The starting design was a 69-residue helical minibinder, modelled against the response regulator rcp1 from Bacteroidota. The target sequence shown may be one domain of that protein.

Target: MSKEHYHLLLADDDEDDCLFFKEALDEIAVSNDLLMVHDGVQLMDYLKNNIVNLPEVVFLDLNMPRKNGLECLDEIKNDEKLKNLPIIIFSTSLDSEIVNRLYQQGASYYIRKPGEFSKLKSVINKALTIASENNFTQPERANFILQP

Starting design: MSPEQRERRRLLQIVDRLFRELMRLRRQGIIEGSEAQELAYQKKMSMKYPEDFSNEQLERLIRIFKRLQ

Modelled complex:
């Protein structure tokens, strides 16, 4: 790891998925603190009210009430104060048109929620390791979808 | 609806009920450990990706939960 501690934000309306994400983080050897928000309006309110203390990366679920993850990403990347905030999409879908749109809109990585908890731990660890080494910079399209 | 499709719907309903009970017990600290965690996660994922789980796999999830109690 190139970083000793991570300040992370997860935006996901599913309380069970949030619990599993936190459990996975607690089991990997990465020092962190995790903030959770549960819809897109909460996410945007938090980011806009904390411009001087942004998280290092946001894990963003697409399917959230009030404002979905696609809308959040668009709003973030069109805001001069937020556009450099790294966003990792963390969702259940692999619709190719949506994935291509997310890449073009500036998301750093796309992760499909895996079917096994061991793979959930693996992909989160990989995202933090690889993304932190390049400062969460968007990769070439061929490497955009991160596999566990 | 075929008999297989009716059985699948029944199994998914059972898995959903058992998942909710398992999560309650885990949050209360009554059931702990990596086996219960993996079971809870896979039960949740069977509801998100039902096409990826056969009836036999759903029956297995149900049997494992009964054994943990």
């Amino acid at each position: 790891m190139s970083k000793e501690h991570y300040h992370l934000l997860l935006a996901d309306d599913d309380e069970d998925d949030c619990l599993f994400f936190k459990e996975a983080l607690d089991e990997i050897a990465v020092s962190n603190d995790l903030l959770m928000v549960h819809d897109g309006v909460q996410l945007m309110d938090y980011l806009k009210n904390n411009i001087v203390n942004l998280p290092e990366v946001v894990f963003l679920d697409l399917n959230m009430p009030r404002k979905n993850g696609l809308e959040c990403l668009d709003e973030i990347k069109n805001d001069e104060k937020l556009k450099n905030l790294p966003i990792i999409i963390f969702s259940t879908s692999l619709d190719s048109e949506i994935v291509n749109r997310l890449y073009q809109q500036g998301a750093s990585y796309y992760i499909r929620k895996p079917g096994e908890f061991s793979k959930l731990k693996s992909v989160i660890n990989k995202a933090l390791t690889i993304a932190s080494e390049n400062n969460f910079t968007q990769p070439e399209r061929a490497n955009f979808i991160l596999q566990p | 609806m075929s008999p297989e499709q009716r059985e699948r719907r029944r199994l998914l309903q059972i898995v959903d009920r058992l998942f909710r009970e398992l999560m309650r017990l885990r949050r209360q600290g009554i059931i702990e450990g990596s086996e219960a965690q993996e079971l809870a996660y896979q039960k949740k994922m069977s509801m998100k990706y039902p096409e990826d789980f056969s009836n036999e796999q759903l029956e297995r999830l149900i049997r494992i939960f009964k054994r943990l109690q």

All structures and outcomes described here came from computational prediction, and none was measured in an experiment.

The binder's first two helices met a target helix in which F20 lay among acidic residues. Binder residues F19, M23, A40, Y41 and K44 gathered around that ring. Nearby, the binder's basic side chains formed salt bridges: R26 with target E23, R27 with target D16, K44 with target D14 and D16, and K48 with target D14 and D17. Binder Q37 hydrogen-bonded to target E23 and E27.

The rest of the site lay mostly between target R112 and L120. Binder Y41 stretched along this segment, binder E38 met the backbone of target F117, and binder Y49 reached target T92, R112 and K113.

Each variant was made from the best design so far, called the parent sequence, and compared with it. Edited positions always belong to the binder.

## Variant 1: Y49→Q

Y49→Q was predicted to stabilize the complex greatly. In the loop after helix 2, the tyrosine had rested against target T92 and R112 and hydrogen-bonded to the backbone of T92 and K113. Glutamine kept only the packing against T92, while binder M45 gained a contact with target K113. A slimmer polar side chain may fit this spot more easily, though the contacts alone did not explain so large a gain. This variant became the parent sequence.

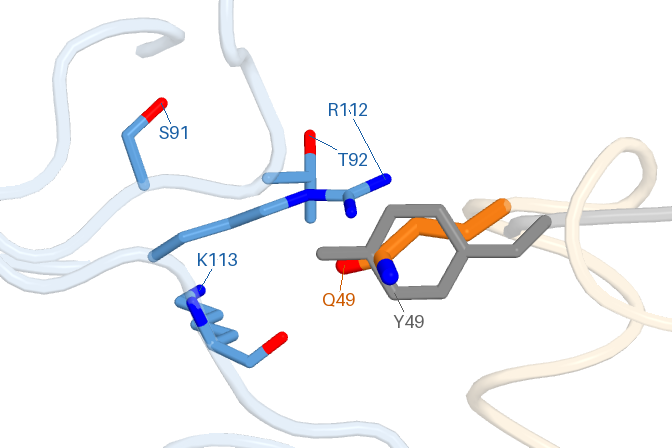
Y49→Q near target T92, R112 and K113, with the old side chain in gray, the new one in orange and target residues in blue. The close-ups each come from a single predicted structure, whose polar contacts are dashed; the description keeps to bonds found in a majority of the models.

## Variant 2: A40→E/Q49→Y

With A40→E/Q49→Y, the design was expected to be a much weaker binder. In the parent sequence, A40 in helix 2 had touched target F20 and Q49 had touched target T92, but the variant could not be placed reliably on the target. One edit put a charge against an aromatic ring and the other undid the previous improvement, so either could have contributed. Neither was kept.

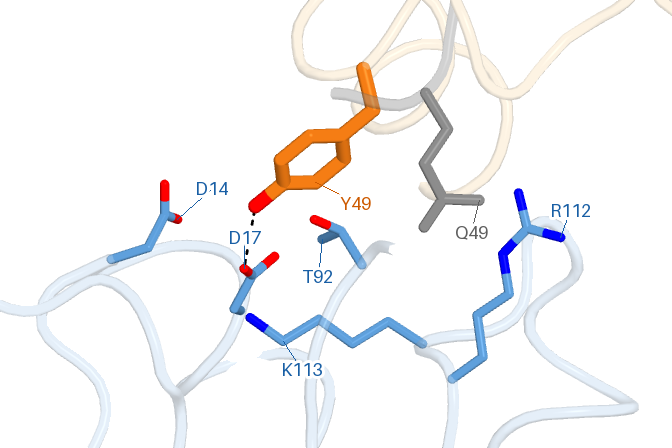
Q49→Y with target D14, D17, T92, R112 and K113.

## Variant 3: M45→R

M45→R left the predicted stability of the complex essentially unchanged. The methionine, in helix 2, had lain against target K113 and G115. Arginine preserved those contacts, reached target P114 and formed a salt bridge with target D17. However, it also brought its positive charge close to K113, and binder K48 lost its bridge to target D14, among other lost contacts. Gains and losses may have cancelled, and the parent sequence retained M45.

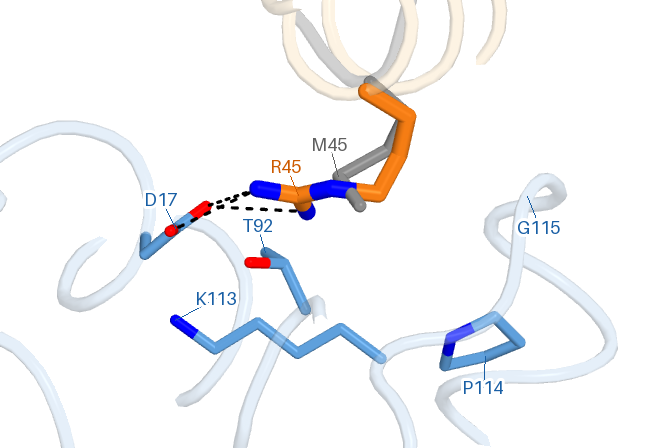
M45→R beside target D17, K113, P114 and G115.

## Variant 4: A40→E

On its own, A40→E was predicted to destabilize the complex severely. Alanine had set its methyl group against target F20, and with glutamate no dependable binding arrangement emerged. A longer, charged side chain probably fits poorly against a hydrophobic ring surrounded by acids. This edit was therefore enough to cause a large loss without the return of Y49, and it was discarded.

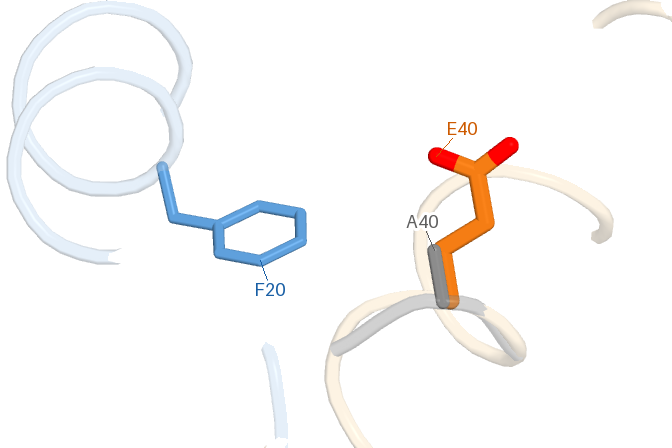
A40→E next to target F20.

## Variant 5: R8→Q/F19→H

R8→Q/F19→H was expected to give a stronger binder. Both positions lay in helix 1, and position 8 had no consistent contact with the target before or after. At position 19, phenylalanine had leaned on target D16 and F20, whereas histidine stayed against F20 and hydrogen-bonded to D16. A polar ring plausibly suits the border between an acid and an aromatic residue, but the gain could not be assigned to either edit. Both entered the parent sequence.

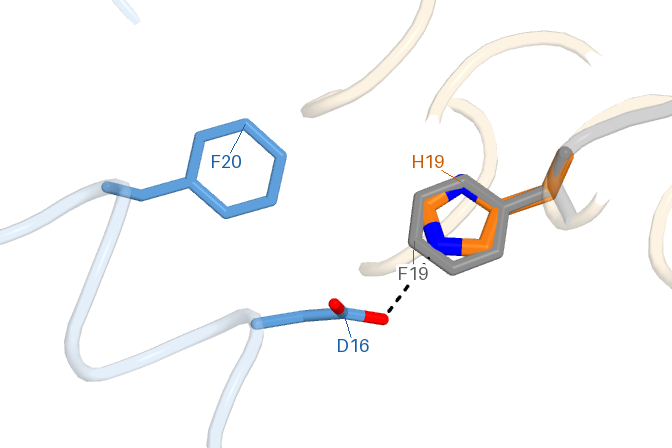
F19→H alongside target D16 and F20.

## Variant 6: Q37→N

The prediction for Q37→N was a strongly destabilized complex. From helix 2, glutamine had hydrogen-bonded to target E23 and E27 while touching target F117. Asparagine offers the same amide on a side chain one carbon shorter, yet the binder no longer had a well-defined position. The amide probably needed glutamine's reach, and Q37 stayed.

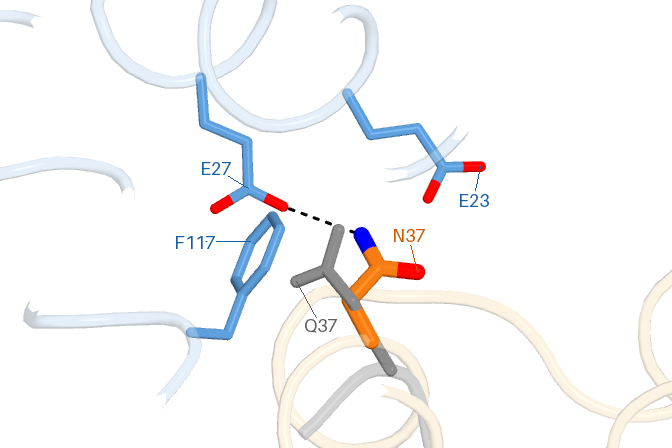
Q37→N with target E23, E27 and F117.

## Variant 7: R27→L/D52→E

A weaker binder was expected from R27→L/D52→E. In helix 1, R27 had formed a salt bridge with target D16, whereas leucine only grazed target L19. Binder M23 also lost its contact with target D16. At loop position 52, glutamate maintained the bridge to target R112 that aspartate made in the parent sequence. The missing arginine was thus the likelier cause, though it was not tested separately. Both edits were dropped.

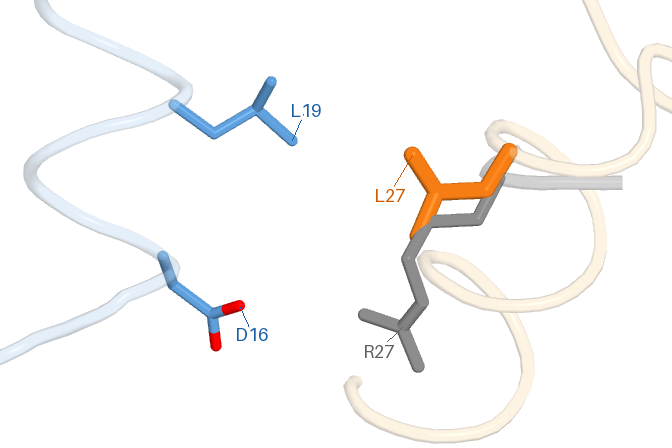
R27→L near target D16 and L19.

## Variant 8: M45→R

Made in a parent sequence that now held Q8 and H19, M45→R was predicted to destabilize the complex. Arginine again added a bridge to target D17 and sat near the positive charge of target K113. This time binder K48 lost its own bridge to D17, while moving clear of K113, and binder H19 lost its hydrogen bond to target D16. The arginine may have taken over an existing partner at some cost to its neighbours. The edit was not kept.

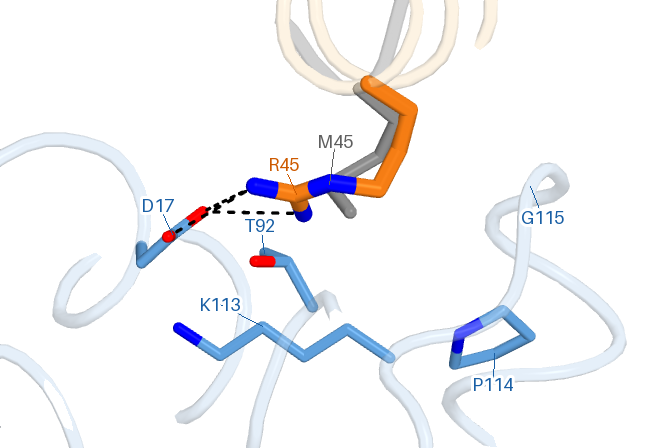
M45→R among target D17, T92, K113, P114 and G115.

## Variant 9: D52→L

D52→L was expected to make the design a weaker binder. Aspartate had paired with target R112, but leucine hardly reached that residue. With neither a charge nor a hydrogen-bonding group on its side chain, leucine presumably had little to offer the arginine. The parent sequence kept D52.

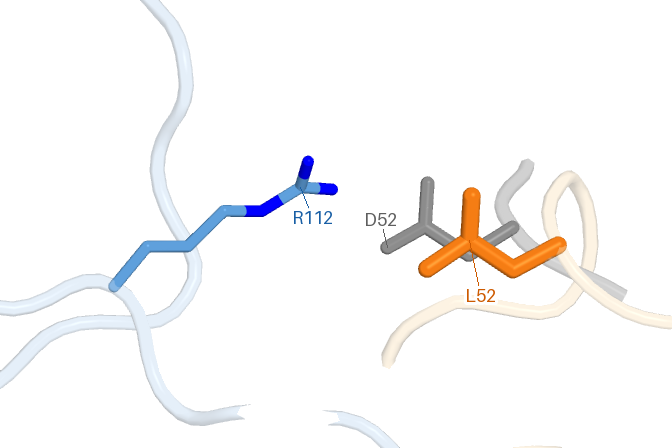
D52→L beside target R112.

## Variant 10: Q42→I

Q42→I was predicted to destabilize the complex substantially. This helix 2 glutamine had rested against target E116, while isoleucine only brushed target G115. So modest a change in contacts did not account for the size of the loss. A hydrophobic, β-branched residue may have suited both the helix and its polar surroundings less well. The edit was set aside.

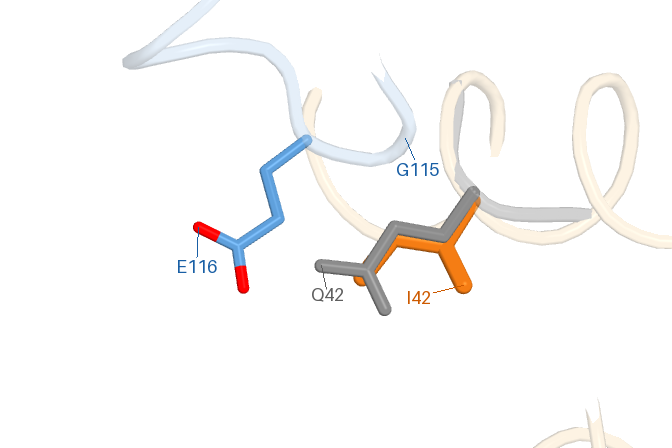
Q42→I near target G115 and E116.

## Variant 11: R26→I/Q49→D

The R26→I/Q49→D variant was expected to be a far weaker binder. R26 in helix 1 had bridged to target E23, and Q49 in this parent sequence had touched target T92 and hydrogen-bonded to the backbone of target K113. No trustworthy placement was found for the variant. Both edits made the binder more negative opposite a largely acidic site, a plausible cause, although their shares could not be separated. Neither was carried forward.

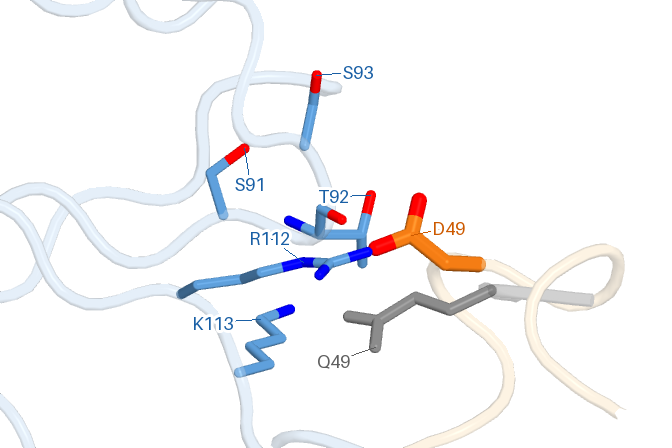
Q49→D near target T92, R112 and K113, with the variant superimposed on the pose of the parent sequence.

## Variant 12: Q37→E

For Q37→E, the prediction was a greatly destabilized complex. Glutamate matches glutamine in length, but in its charged form it cannot donate hydrogen bonds to target E23 and E27 and would probably repel them. The binder's position on the target became uncertain. Together with the asparagine variant, this suggested that position 37 needed both length and a hydrogen-bond donor. Glutamine remained.

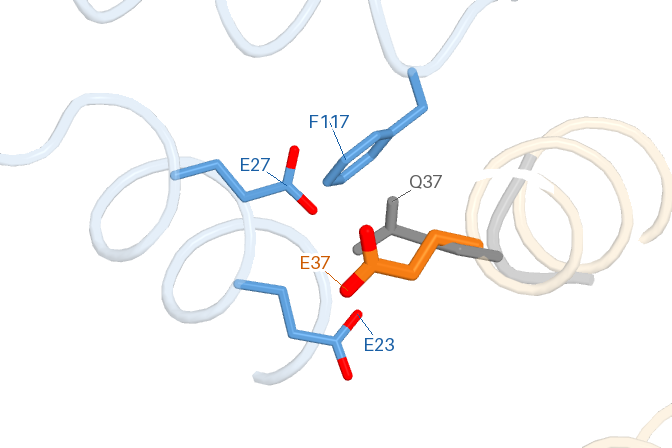
Q37→E with target E23, E27 and F117.

## Variant 13: M23→I

M23→I was expected to yield a much weaker binder. Methionine had extended from helix 1 across target D16 and F20, and with isoleucine the binder found no convincing fit. Both residues are hydrophobic, but isoleucine is shorter and branches next to the backbone, so it may have been unable to follow the same surface. The parent sequence was unchanged.

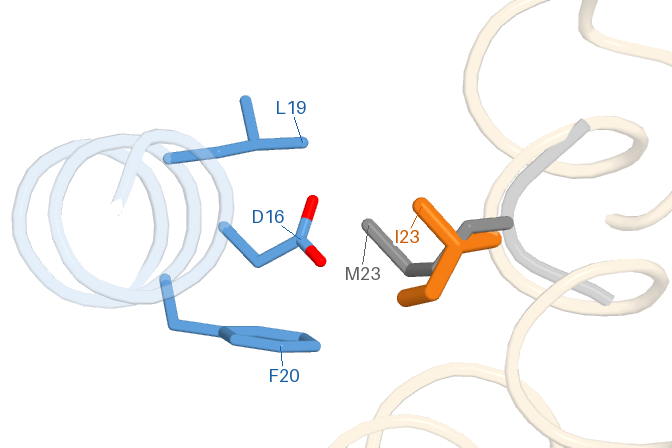
M23→I beside target D16, L19 and F20.

## Variant 14: M23→H

At the same position, M23→H was predicted to destabilize the complex sharply. Histidine made no lasting contact with the target, and binder H19 and R27 lost their polar links to target D16. A new contact between binder F53 and target G115 evidently did not compensate. Both replacements at position 23 pointed to a need for a long, flexible, nonpolar side chain, and methionine was retained.

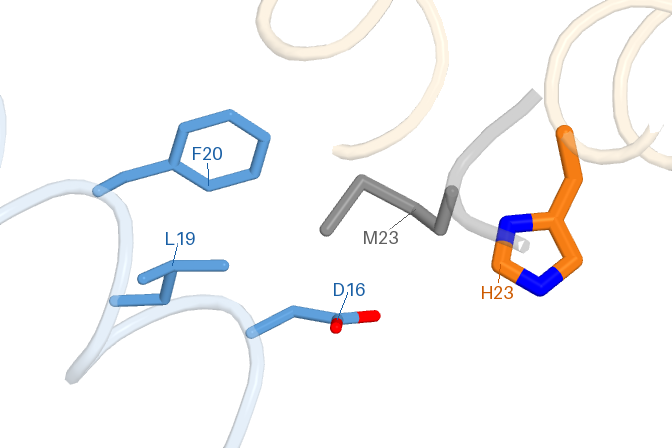
M23→H near target D16, L19 and F20.

## Variant 15: L18→Q/M45→R

L18→Q/M45→R was predicted to stabilize the complex. Position 18 in helix 1 had no persistent target contact with either residue. R45 kept methionine's packing against target K113 and G115 and bridged to target D17, despite the nearby charge of K113. Binder K48 gave up its contacts with target D17 and T92 but moved clear of K113, and binder K44 gained packing against target D14.

M45→R alone had been unfavorable in this same parent sequence, so L18→Q made the difference, at least alongside R45. The contacts did not reveal how, though glutamine might suit that part of the binder's own helix better. Both edits joined the parent sequence.

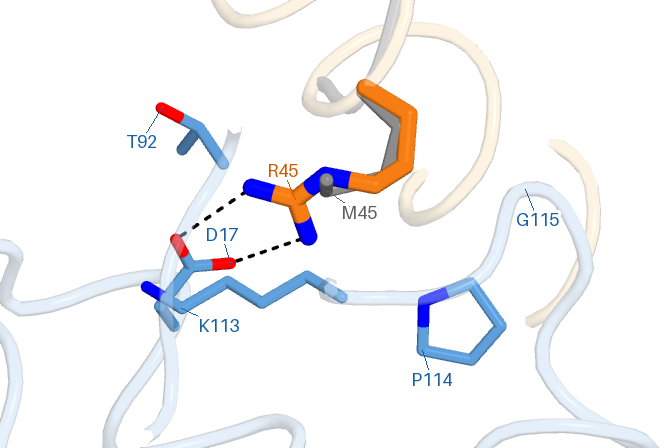
M45→R with target D17, K113, P114 and G115.

## Variant 16: E38→A/Y41→M

A far weaker binder was expected from E38→A/Y41→M, both in helix 2. Alanine lost glutamate's packing against target E116 and F117 and its hydrogen bond to the F117 backbone. Methionine touched the same target residues as tyrosine had, including F20, F117 and L120, but lacked its hydrogen bond to the backbone of target P114. Binder R45 picked up a bond to that backbone, while binder Q49 and E51 lost polar links to target K113 and R112, respectively. The lost backbone bonds, the aromatic ring or both may have mattered. Neither edit was kept.

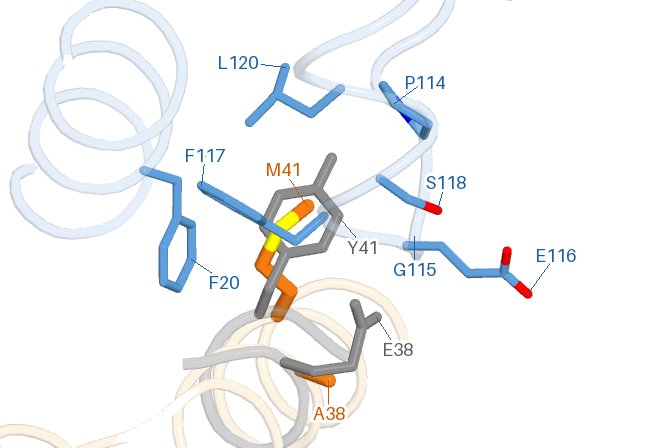
E38→A/Y41→M with target F20, P114 through S118, and L120.

## Variant 17: D52→Y/K66→Y

D52→Y/K66→Y was expected to bind about as well as the parent sequence. Y52 exchanged the salt bridge with target R112 for a hydrogen bond, lay against target R112, P114 and G115, and bonded to the backbone of target K113. Position 66 in helix 3 had no regular target contact in either form. Set beside the leucine variant, this hinted that position 52 could do without a charge if it still engaged R112. The edits were not adopted.

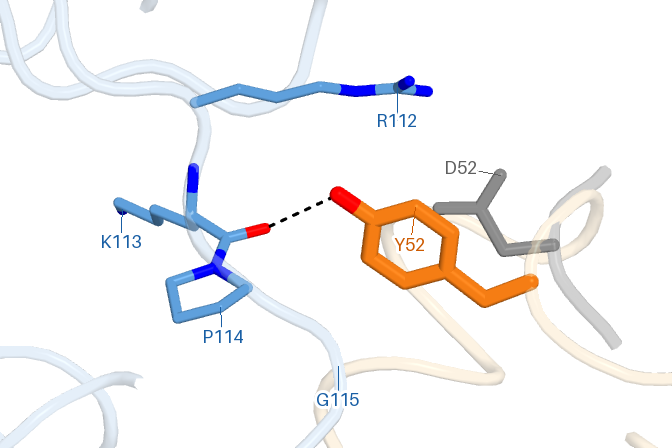
D52→Y alongside target R112, K113, P114 and G115.

## Variant 18: A40→M/K44→H

The helix 2 pair A40→M/K44→H was predicted to destabilize the complex. Methionine still touched target F20, while histidine replaced lysine's salt bridges to target D14 and D16 with hydrogen bonds to D14 and D17. Binder E38 and Q42 gained contacts, but binder M23 parted from target F20 and binder R27 from target D16 and L19. Extra bulk at position 40 may have displaced helix 1, or the lost charge may have been costly. Both edits were rejected.

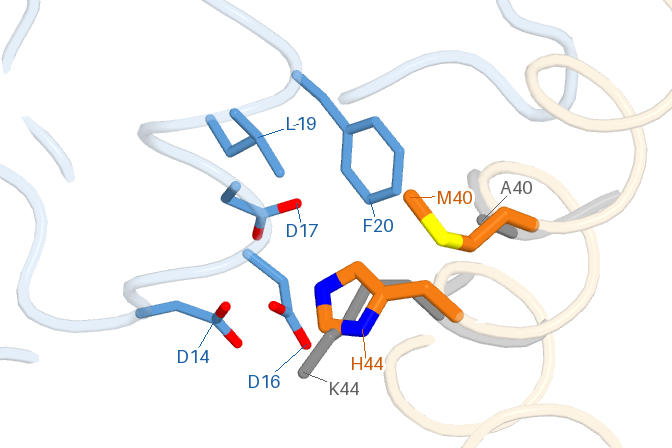
A40→M/K44→H near target D14, D16, D17, L19 and F20.

## Variant 19: H19→F/E32→T

H19→F/E32→T made no appreciable difference to predicted stability. In this parent sequence H19 only skimmed target D16 and F20, and phenylalanine settled against both. Loop position 32 held no steady contact before or after. Binder K48 gained some packing, while binder M23, R27 and K44 each lost some. Either ring seemed acceptable at position 19 in this setting, and the parent sequence stood.

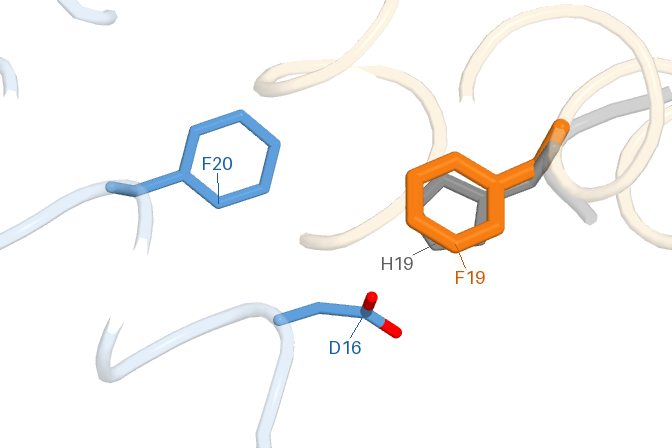
H19→F beside target D16 and F20.

## The best design

The best design overall was variant 15, which carried R8→Q/L18→Q/F19→H/M45→R/Y49→Q. It was expected to be a much stronger binder than the starting design, and its interface was predicted with confidence.

Final design: MSPEQREQRRLLQIVDRQHRELMRLRRQGIIEGSEAQELAYQKKRSMKQPEDFSNEQLERLIRIFKRLQ

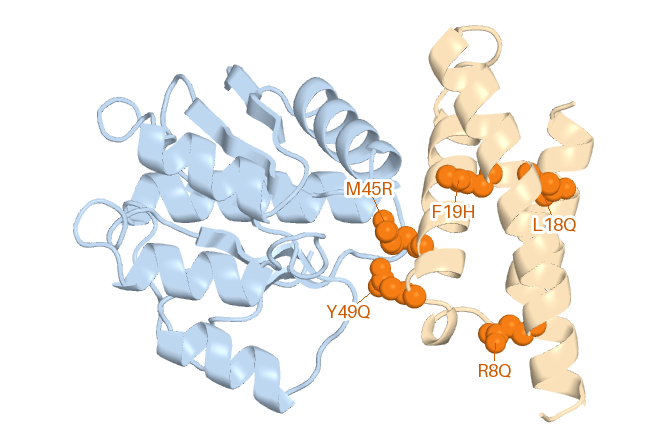
The whole final complex, with the target in pale blue, the binder in pale orange and side chains that differ from the start as orange spheres.

## What this target wants from a binder

The predictions favored a close nonpolar fit around target F20, with a flexible methionine at binder position 23 and a small alanine at 40. They favored glutamine at binder position 37, long enough to donate hydrogen bonds to target E23 and E27, and also at 42 and 49. Binder E38 and Y41, tested only as a pair, were best left in place against the target backbone at F117 and P114.

Around this core, the favored designs matched charges. Binder R26, R27, K44 and K48 faced the target's acids, although the evidence for them came from paired edits or contacts alone. Binder position 52 did best with a side chain able to form a salt bridge or hydrogen bond with target R112. Binder position 19 accepted either ring, and R45 was part of an improvement only together with Q18, which had no steady target contact.

The predictions argued against acids at binder positions 37 and 40, a shorter amide at 37, a branched or ring-shaped residue at 23, isoleucine at 42, tyrosine at 49 and leucine at 52. They also disfavored every variant that removed a positive charge facing the target's acidic helix.